The target is a ketosteroid isomerase-like protein from Actinomycetes: MAEVEERVRHYYPTVDSGDAEAVAALFAEDAVYARPGYQPLRGRAAILAFYTGDRVIAEGRHTVDRVLVAGGRAAVQGRFDGVLKDGSEVAVEFADFFDVDDAGAFTERTTYFYAPLV

The starting design is a 94-residue minibinder: SKLLFELKSPMGVKVEAYRDKDGAVFIISKKSPEKKVSLDMIEEIARSIQRILRDLFGLEAEFRREGEKFVLKVDPPEKYIKAIKLAIVTMFLN

The site is built largely from target loops: Arg35 to Gln39, Gly53 to Ile57, and the tail from Ala115 to Val118. The target's strands add a hydrophobic surface that includes Phe80, Leu84, Val92 and Phe113. The binder lays its second helix across this surface and extends its C-terminus toward target Val15, Tyr33 and Arg109, while its first helix, first strand and loops meet the surrounding residues.

All the structures are computed, and every change in binding is a prediction rather than a measurement. Each design makes one substitution in the template, meaning the best binder so far, and only an improvement is carried forward.

M91I changes a methionine in the second helix that rests against target Gly37 and Tyr38 and hydrogen-bonds through its backbone to Arg35. The variant's predicted affinity sinks below the template's. It cannot be placed reliably on the target, but a β-branched side chain may fit this loop less well than flexible methionine.

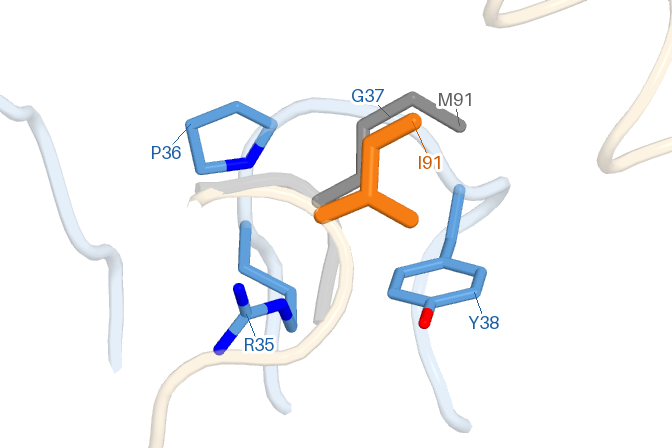
M91I, with the old side chain gray, the new one orange, and target Arg35 to Tyr38 blue. In every panel, a dashed line is a polar contact in that particular model; only those that persist from model to model count as bonds in the text.

F92V shrinks the next binder residue, whose ring lies against target Tyr38 and Val56. In the model, this yields a looser binder. No dependable bound arrangement emerges, and I suspect valine is too short to reach both partners.

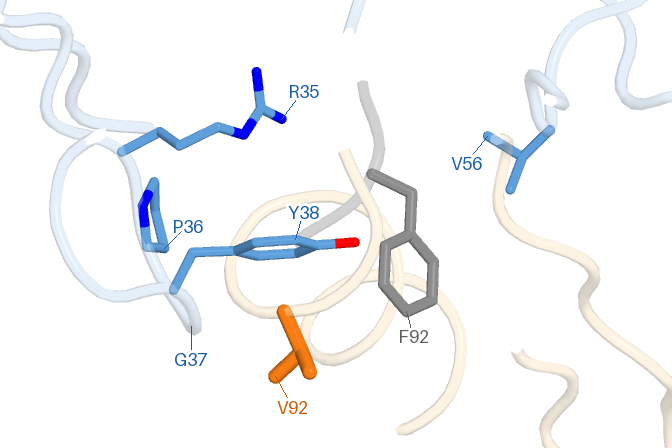
F92V laid onto the earlier design's pose, with target Arg35 to Tyr38 and Val56.

F92I puts isoleucine in the same spot, in place of the ring that meets target Tyr38 and Val56. If it goes ahead, the template is expected to remain the better binder. The placement is again uncertain. Together with valine, this suggests that hydrophobicity alone is insufficient, and that the ring's size or flatness matters.

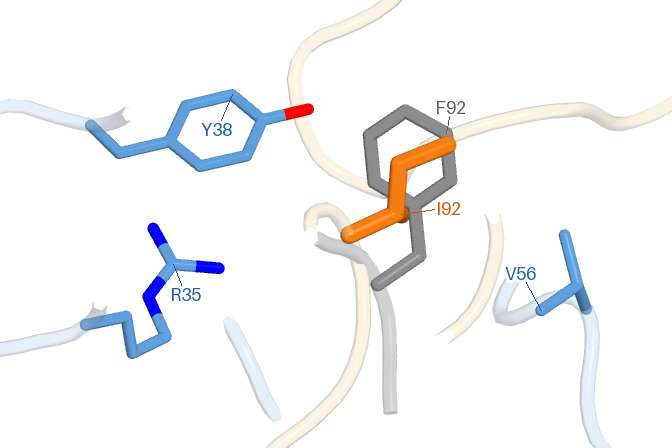
F92I beside target Arg35, Tyr38 and Val56.

N94D alters the binder's C-terminal residue, which touches target Val15, Tyr51 and His62 and makes backbone hydrogen bonds to Tyr33 and Arg109. Set against the template, the variant is a stronger predicted binder, and it becomes the new template. Asp94 keeps those bonds and the Val15 contact, gives up packing against His62, and adds a backbone hydrogen bond to target Tyr51 and a salt bridge with Arg55. The likely gain is a complementary charge with almost no change in shape.

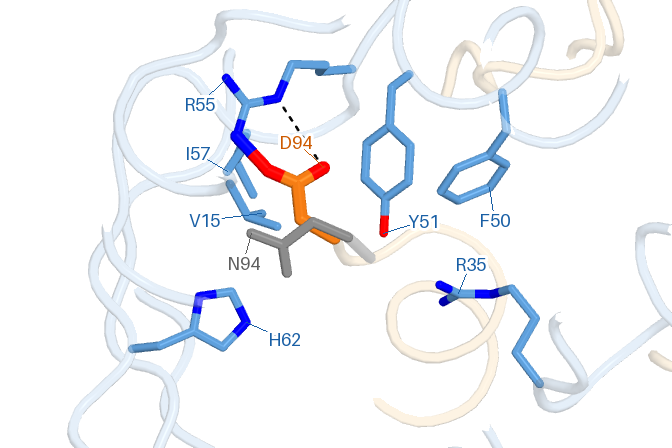
N94D among target residues including Val15, Tyr51, Arg55 and His62.

K31V replaces a binder loop lysine that leans on target Asp54 and forms a salt bridge with it. The substitution is expected to improve binding, and Val31 joins Asp94 in the template. Valine only grazes Asp54, so the contacts do not explain the gain. An exposed salt bridge can be worth little, since forming it costs both hydration and side-chain freedom.

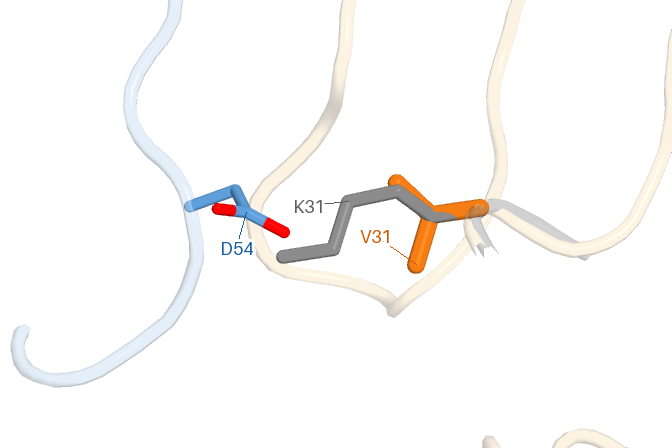
K31V next to target Asp54.

S9N enlarges a serine in the binder's first strand that only brushes target Asp54. The prediction is a far worse binder. Asn9 makes equally little contact, and binder Met91 even picks up target Pro36. The interface offers no clear cause, though asparagine might disturb the adjoining binder loop.

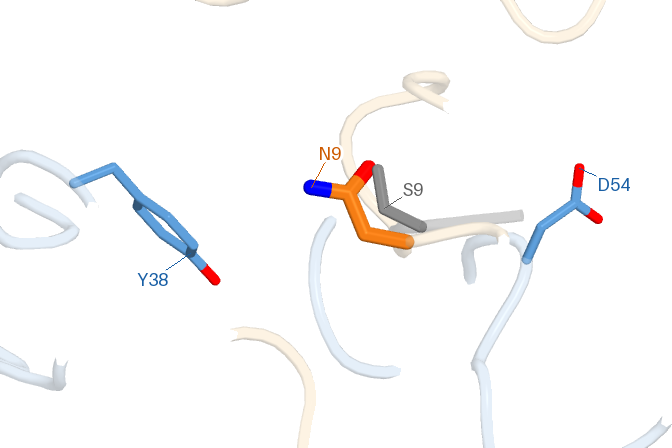
S9N with target Tyr38 and Asp54.

V89Y puts an aromatic ring on the second helix, where valine sits against target Leu84. The variant's computed affinity falls below the template's. Tyr89 reaches target Val56 as well as Leu84, and binder Met91 gains packing against target Tyr38. However, binder Phe57 and Ala83 lose target Leu117, and Asp94 trades its backbone bond to target Tyr33 for one to His62. The ring seems to fit only by shifting the rest of the interface.

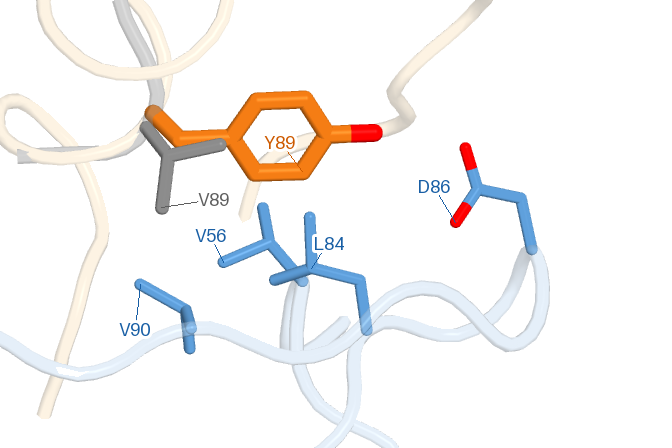
V89Y among target Val56, Leu84, Asp86 and Val90.

T90I changes a second-helix threonine that contacts target Phe113 and bonds through its backbone to Arg35. It is predicted to yield a much looser binder. With no trustworthy complex to inspect, I cannot separate the loss of the hydroxyl from the added bulk.

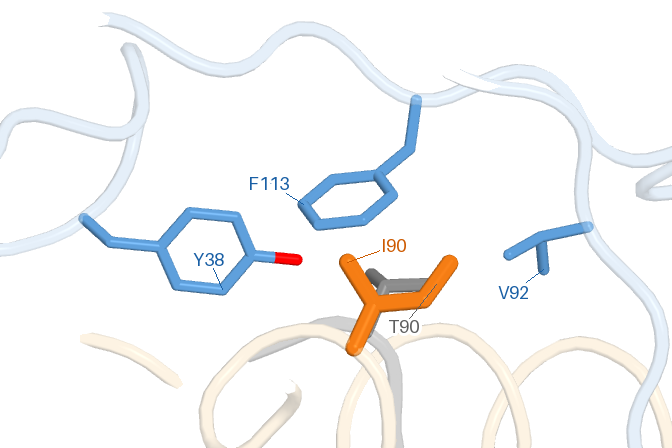
T90I near target Tyr38, Val92 and Phe113.

D94W replaces the terminal aspartate, which pairs with target Arg55, touches Val15 and Tyr51, and makes backbone bonds to Tyr33 and Arg109. With this substitution, the prediction leaves the template the better binder by far. The variant has no well-defined position on the target. Tryptophan removes the side-chain charge and is probably too large for a space that accepts asparagine and aspartate.

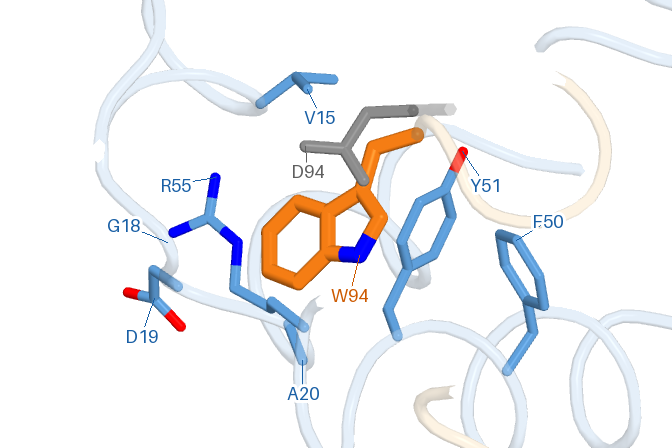
D94W with target residues including Val15, Phe50, Tyr51 and Arg55.

K8W changes a first-strand lysine that skims target Asp54, Arg55 and Val56. Compared with the template, the variant is modelled as a weaker binder. Trp8 retains only a glancing contact with Val56. It apparently finds no surface to bury against, and the lysine's charge may have been useful near Asp54.

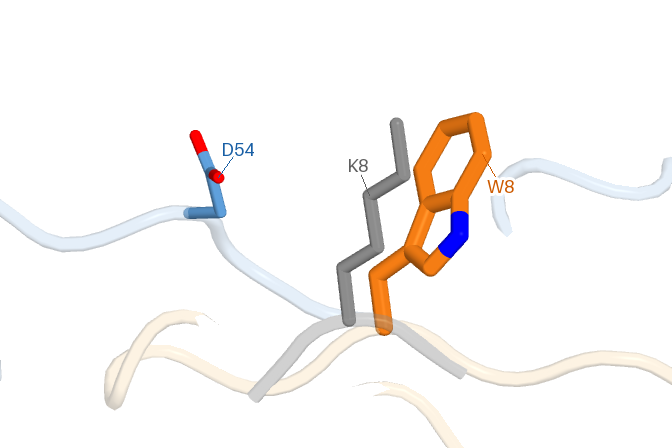
K8W beside target Asp54.

L7V shortens the neighbouring binder leucine, which rests on target Val56. This is expected to weaken binding. Val7 scarcely reaches Val56, and although binder Met91 gains contact with target Tyr38, that does not appear to repay the lost hydrophobic packing.

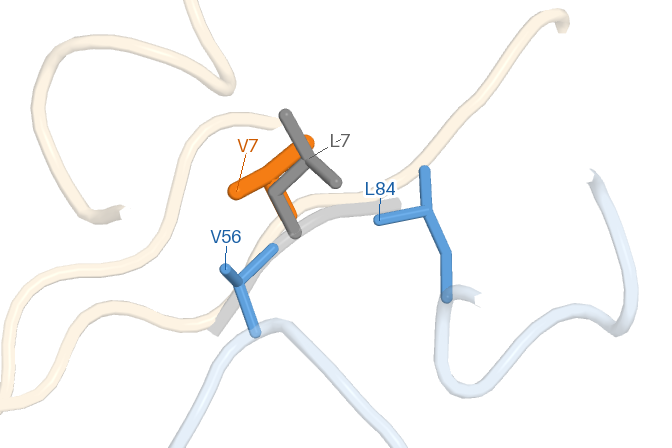
L7V with target Val56 and Leu84.

P10W replaces a binder loop proline nestled against target Phe50, Gly53 and Asp54. The computed result is a much worse binder. Trp10 contacts target Ala49 and Phe50 and makes a main-chain hydrogen bond with Asp54, but binder Met11 loses its hold on Phe50. Proline's compact ring and restricted backbone probably shape this loop to the target in a way the new contacts cannot replace.

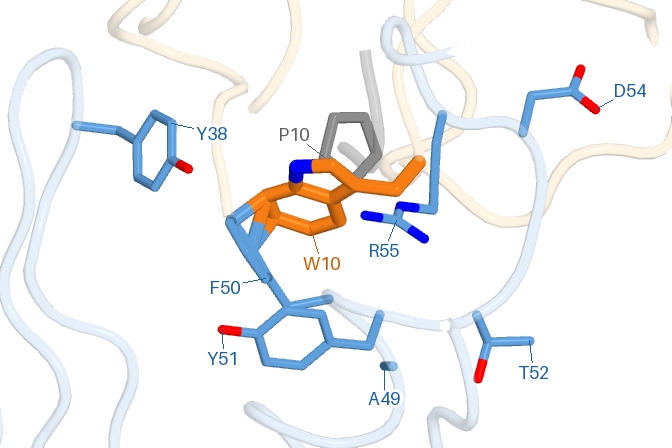
P10W against target residues including Ala49, Phe50 and Asp54.

M91A trims the methionine that, in the current template, covers target Gly37 and makes backbone hydrogen bonds to Arg35 and Tyr38. Predicted affinity drops far below the template's. The bound geometry is unresolved, but alanine suits helices well, so lost packing is the likelier cause. Taken with isoleucine, it points to a need for a long, unbranched side chain.

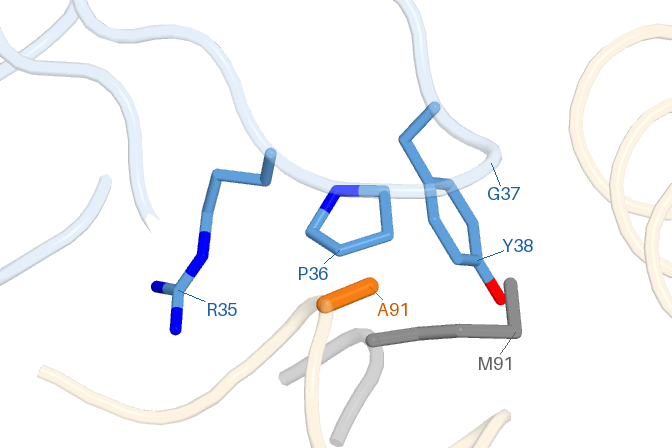
M91A beside target Arg35, Pro36, Gly37 and Tyr38.

V89W exchanges the valine facing target Leu84 for tryptophan. Applied to this binder, it yields a much looser complex in the prediction. There are no reliable contacts to read, but the trend suggests limited room: tyrosine is unfavourable, and the larger tryptophan more so.

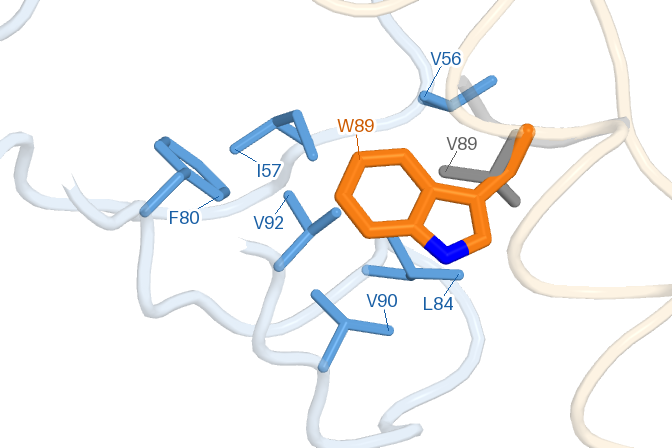
V89W among target Val56, Ile57, Phe80, Leu84, Val90 and Val92.

A87H enlarges a second-helix alanine that has no consistent contact with the target. With it in place, the template is predicted to be outperformed by a wide margin, so His87 is carried forward with Val31 and Asp94. The histidine hydrogen-bonds to the backbone of target Ala115 and Pro116 and lies against Ala115 and Leu117. Around it, binder Ala83 gains target Val118 and binder Leu86 gains target Val90 and Ala115, while binder Leu56 slips off Leu117. The imidazole probably suits the target's tail because it offers both polar atoms for the main chain and a flat face for the nonpolar side chains.

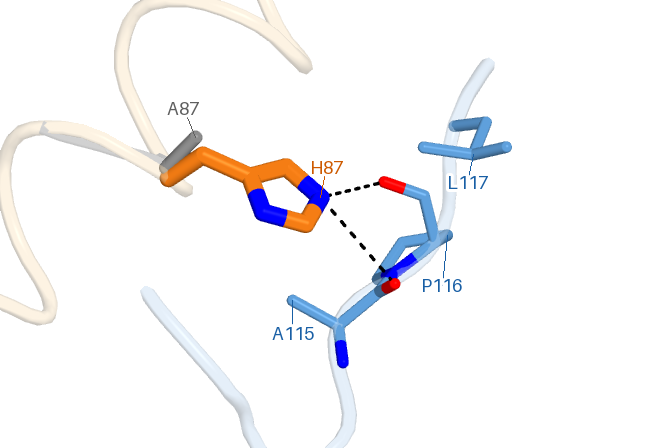
A87H with target Ala115, Pro116 and Leu117.

S48N changes a first-helix serine that sits against target Gly37 and hydrogen-bonds to its backbone. Next to the new template, the variant is a weaker predicted binder. Asn48 still touches Gly37 but loses the bond, while binder Met41 gains target Tyr38. So close an approach to the main chain seems to favour the short hydroxyl over a longer amide.

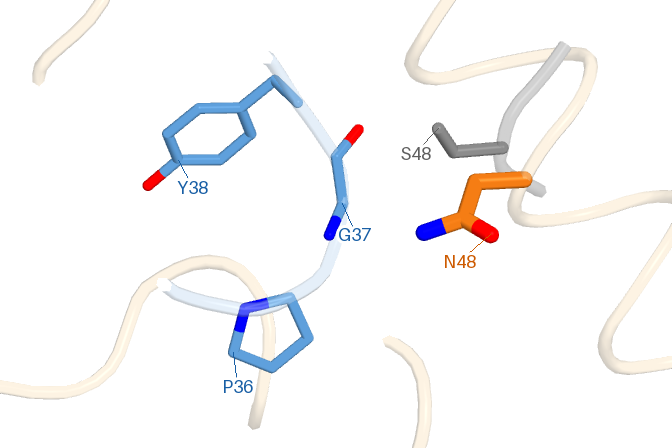
S48N beside target Pro36, Gly37 and Tyr38.

E44N, one turn earlier in that helix, replaces a glutamate that lies along target Tyr38 and hydrogen-bonds to the backbone of Gln39. Binding is expected to weaken. Asn44 makes only faint contact with target Gly37 and Gln39, and binder Ala83 loses target Val118. Asparagine is probably unable to reproduce the reach and geometry of the carboxylate.

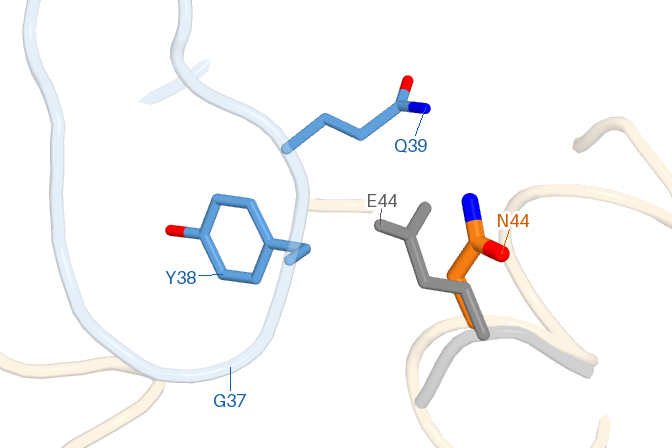
E44N with target Gly37, Tyr38 and Gln39.

L56K introduces a charge in the first helix, at a leucine that now only brushes target Leu117. The prediction is essentially no change in binding, and the template keeps its leucine. Lys56 is just as marginal, and binder His87 loses its packing against Leu117 without evident cost. This position is probably peripheral enough for the charge to stay in solvent.

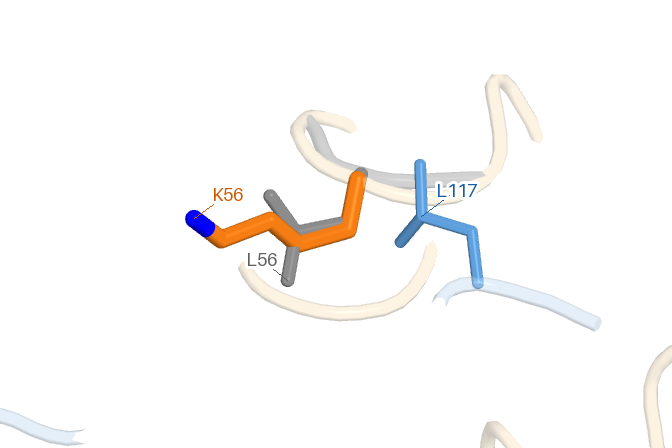
L56K near target Leu117.

E44R reverses the charge of the glutamate that engages target Tyr38 and the Gln39 backbone. The variant's modelled affinity sinks below the template's. Arg44 reaches Gln39 but makes no hydrogen bond to it, and binder Ala83 again loses target Val118. Length alone is apparently insufficient. Glutamate likely accepts a bond from a backbone NH, which arginine's side chain cannot do and asparagine is too short to manage.

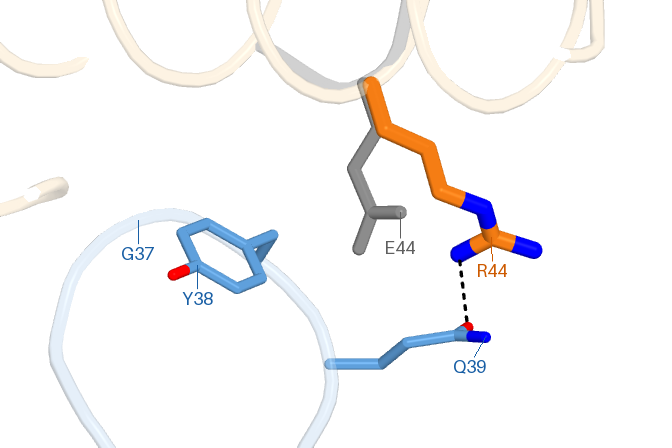
E44R beside target Gly37, Tyr38 and Gln39.

The best design overall, predicted to bind far better than the start and with a confidently modelled interface, combines K31V, A87H and N94D: SKLLFELKSPMGVKVEAYRDKDGAVFIISKVSPEKKVSLDMIEEIARSIQRILRDLFGLEAEFRREGEKFVLKVDPPEKYIKAIKLHIVTMFLD

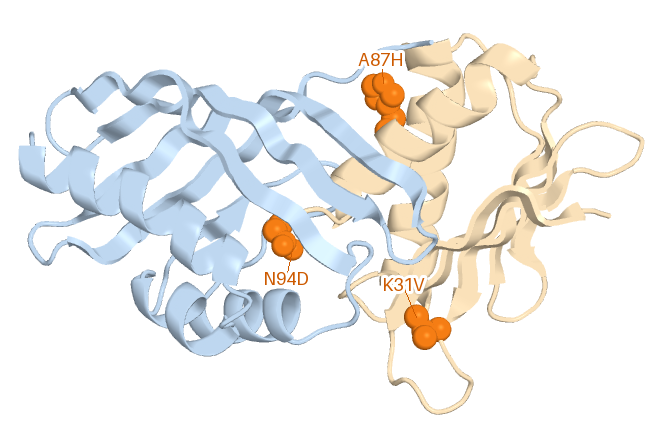
The final complex, with the target pale blue, the binder pale orange, and the side chains of Val31, His87 and Asp94 as orange spheres.

The predictions favour a binder anchored by its second helix and C-terminus. They prefer histidine at 87 to engage the backbone of the target's tail, and a small acidic residue at 94 to pair with target Arg55. Between these, fit matters more than added hydrophobicity: compact valine at 89, threonine at 90, long and flexible methionine at 91, and a phenylalanine ring at 92. Binder Lys85, Leu86 and Leu93 also contact the target, though their preferences are untested.

Around that core, the predictions favour Glu44 and Ser48 as hydrogen-bond partners for the backbone of target Gln39 and Gly37, Leu7 to reach target Val56, and Pro10 against target Phe50. Binder Lys8 and especially Ser9 fare better than the replacements tried, despite making little contact. Valine is preferred to lysine at 31, and position 56 accepts either leucine or lysine. The changes to avoid, on this computed evidence, are bulky aromatics at 10, 89 and 94, isoleucine at 90, smaller or β-branched side chains at 7, 91 and 92, and substitutions at 44 or 48 that give up a hydrogen bond to the target's backbone.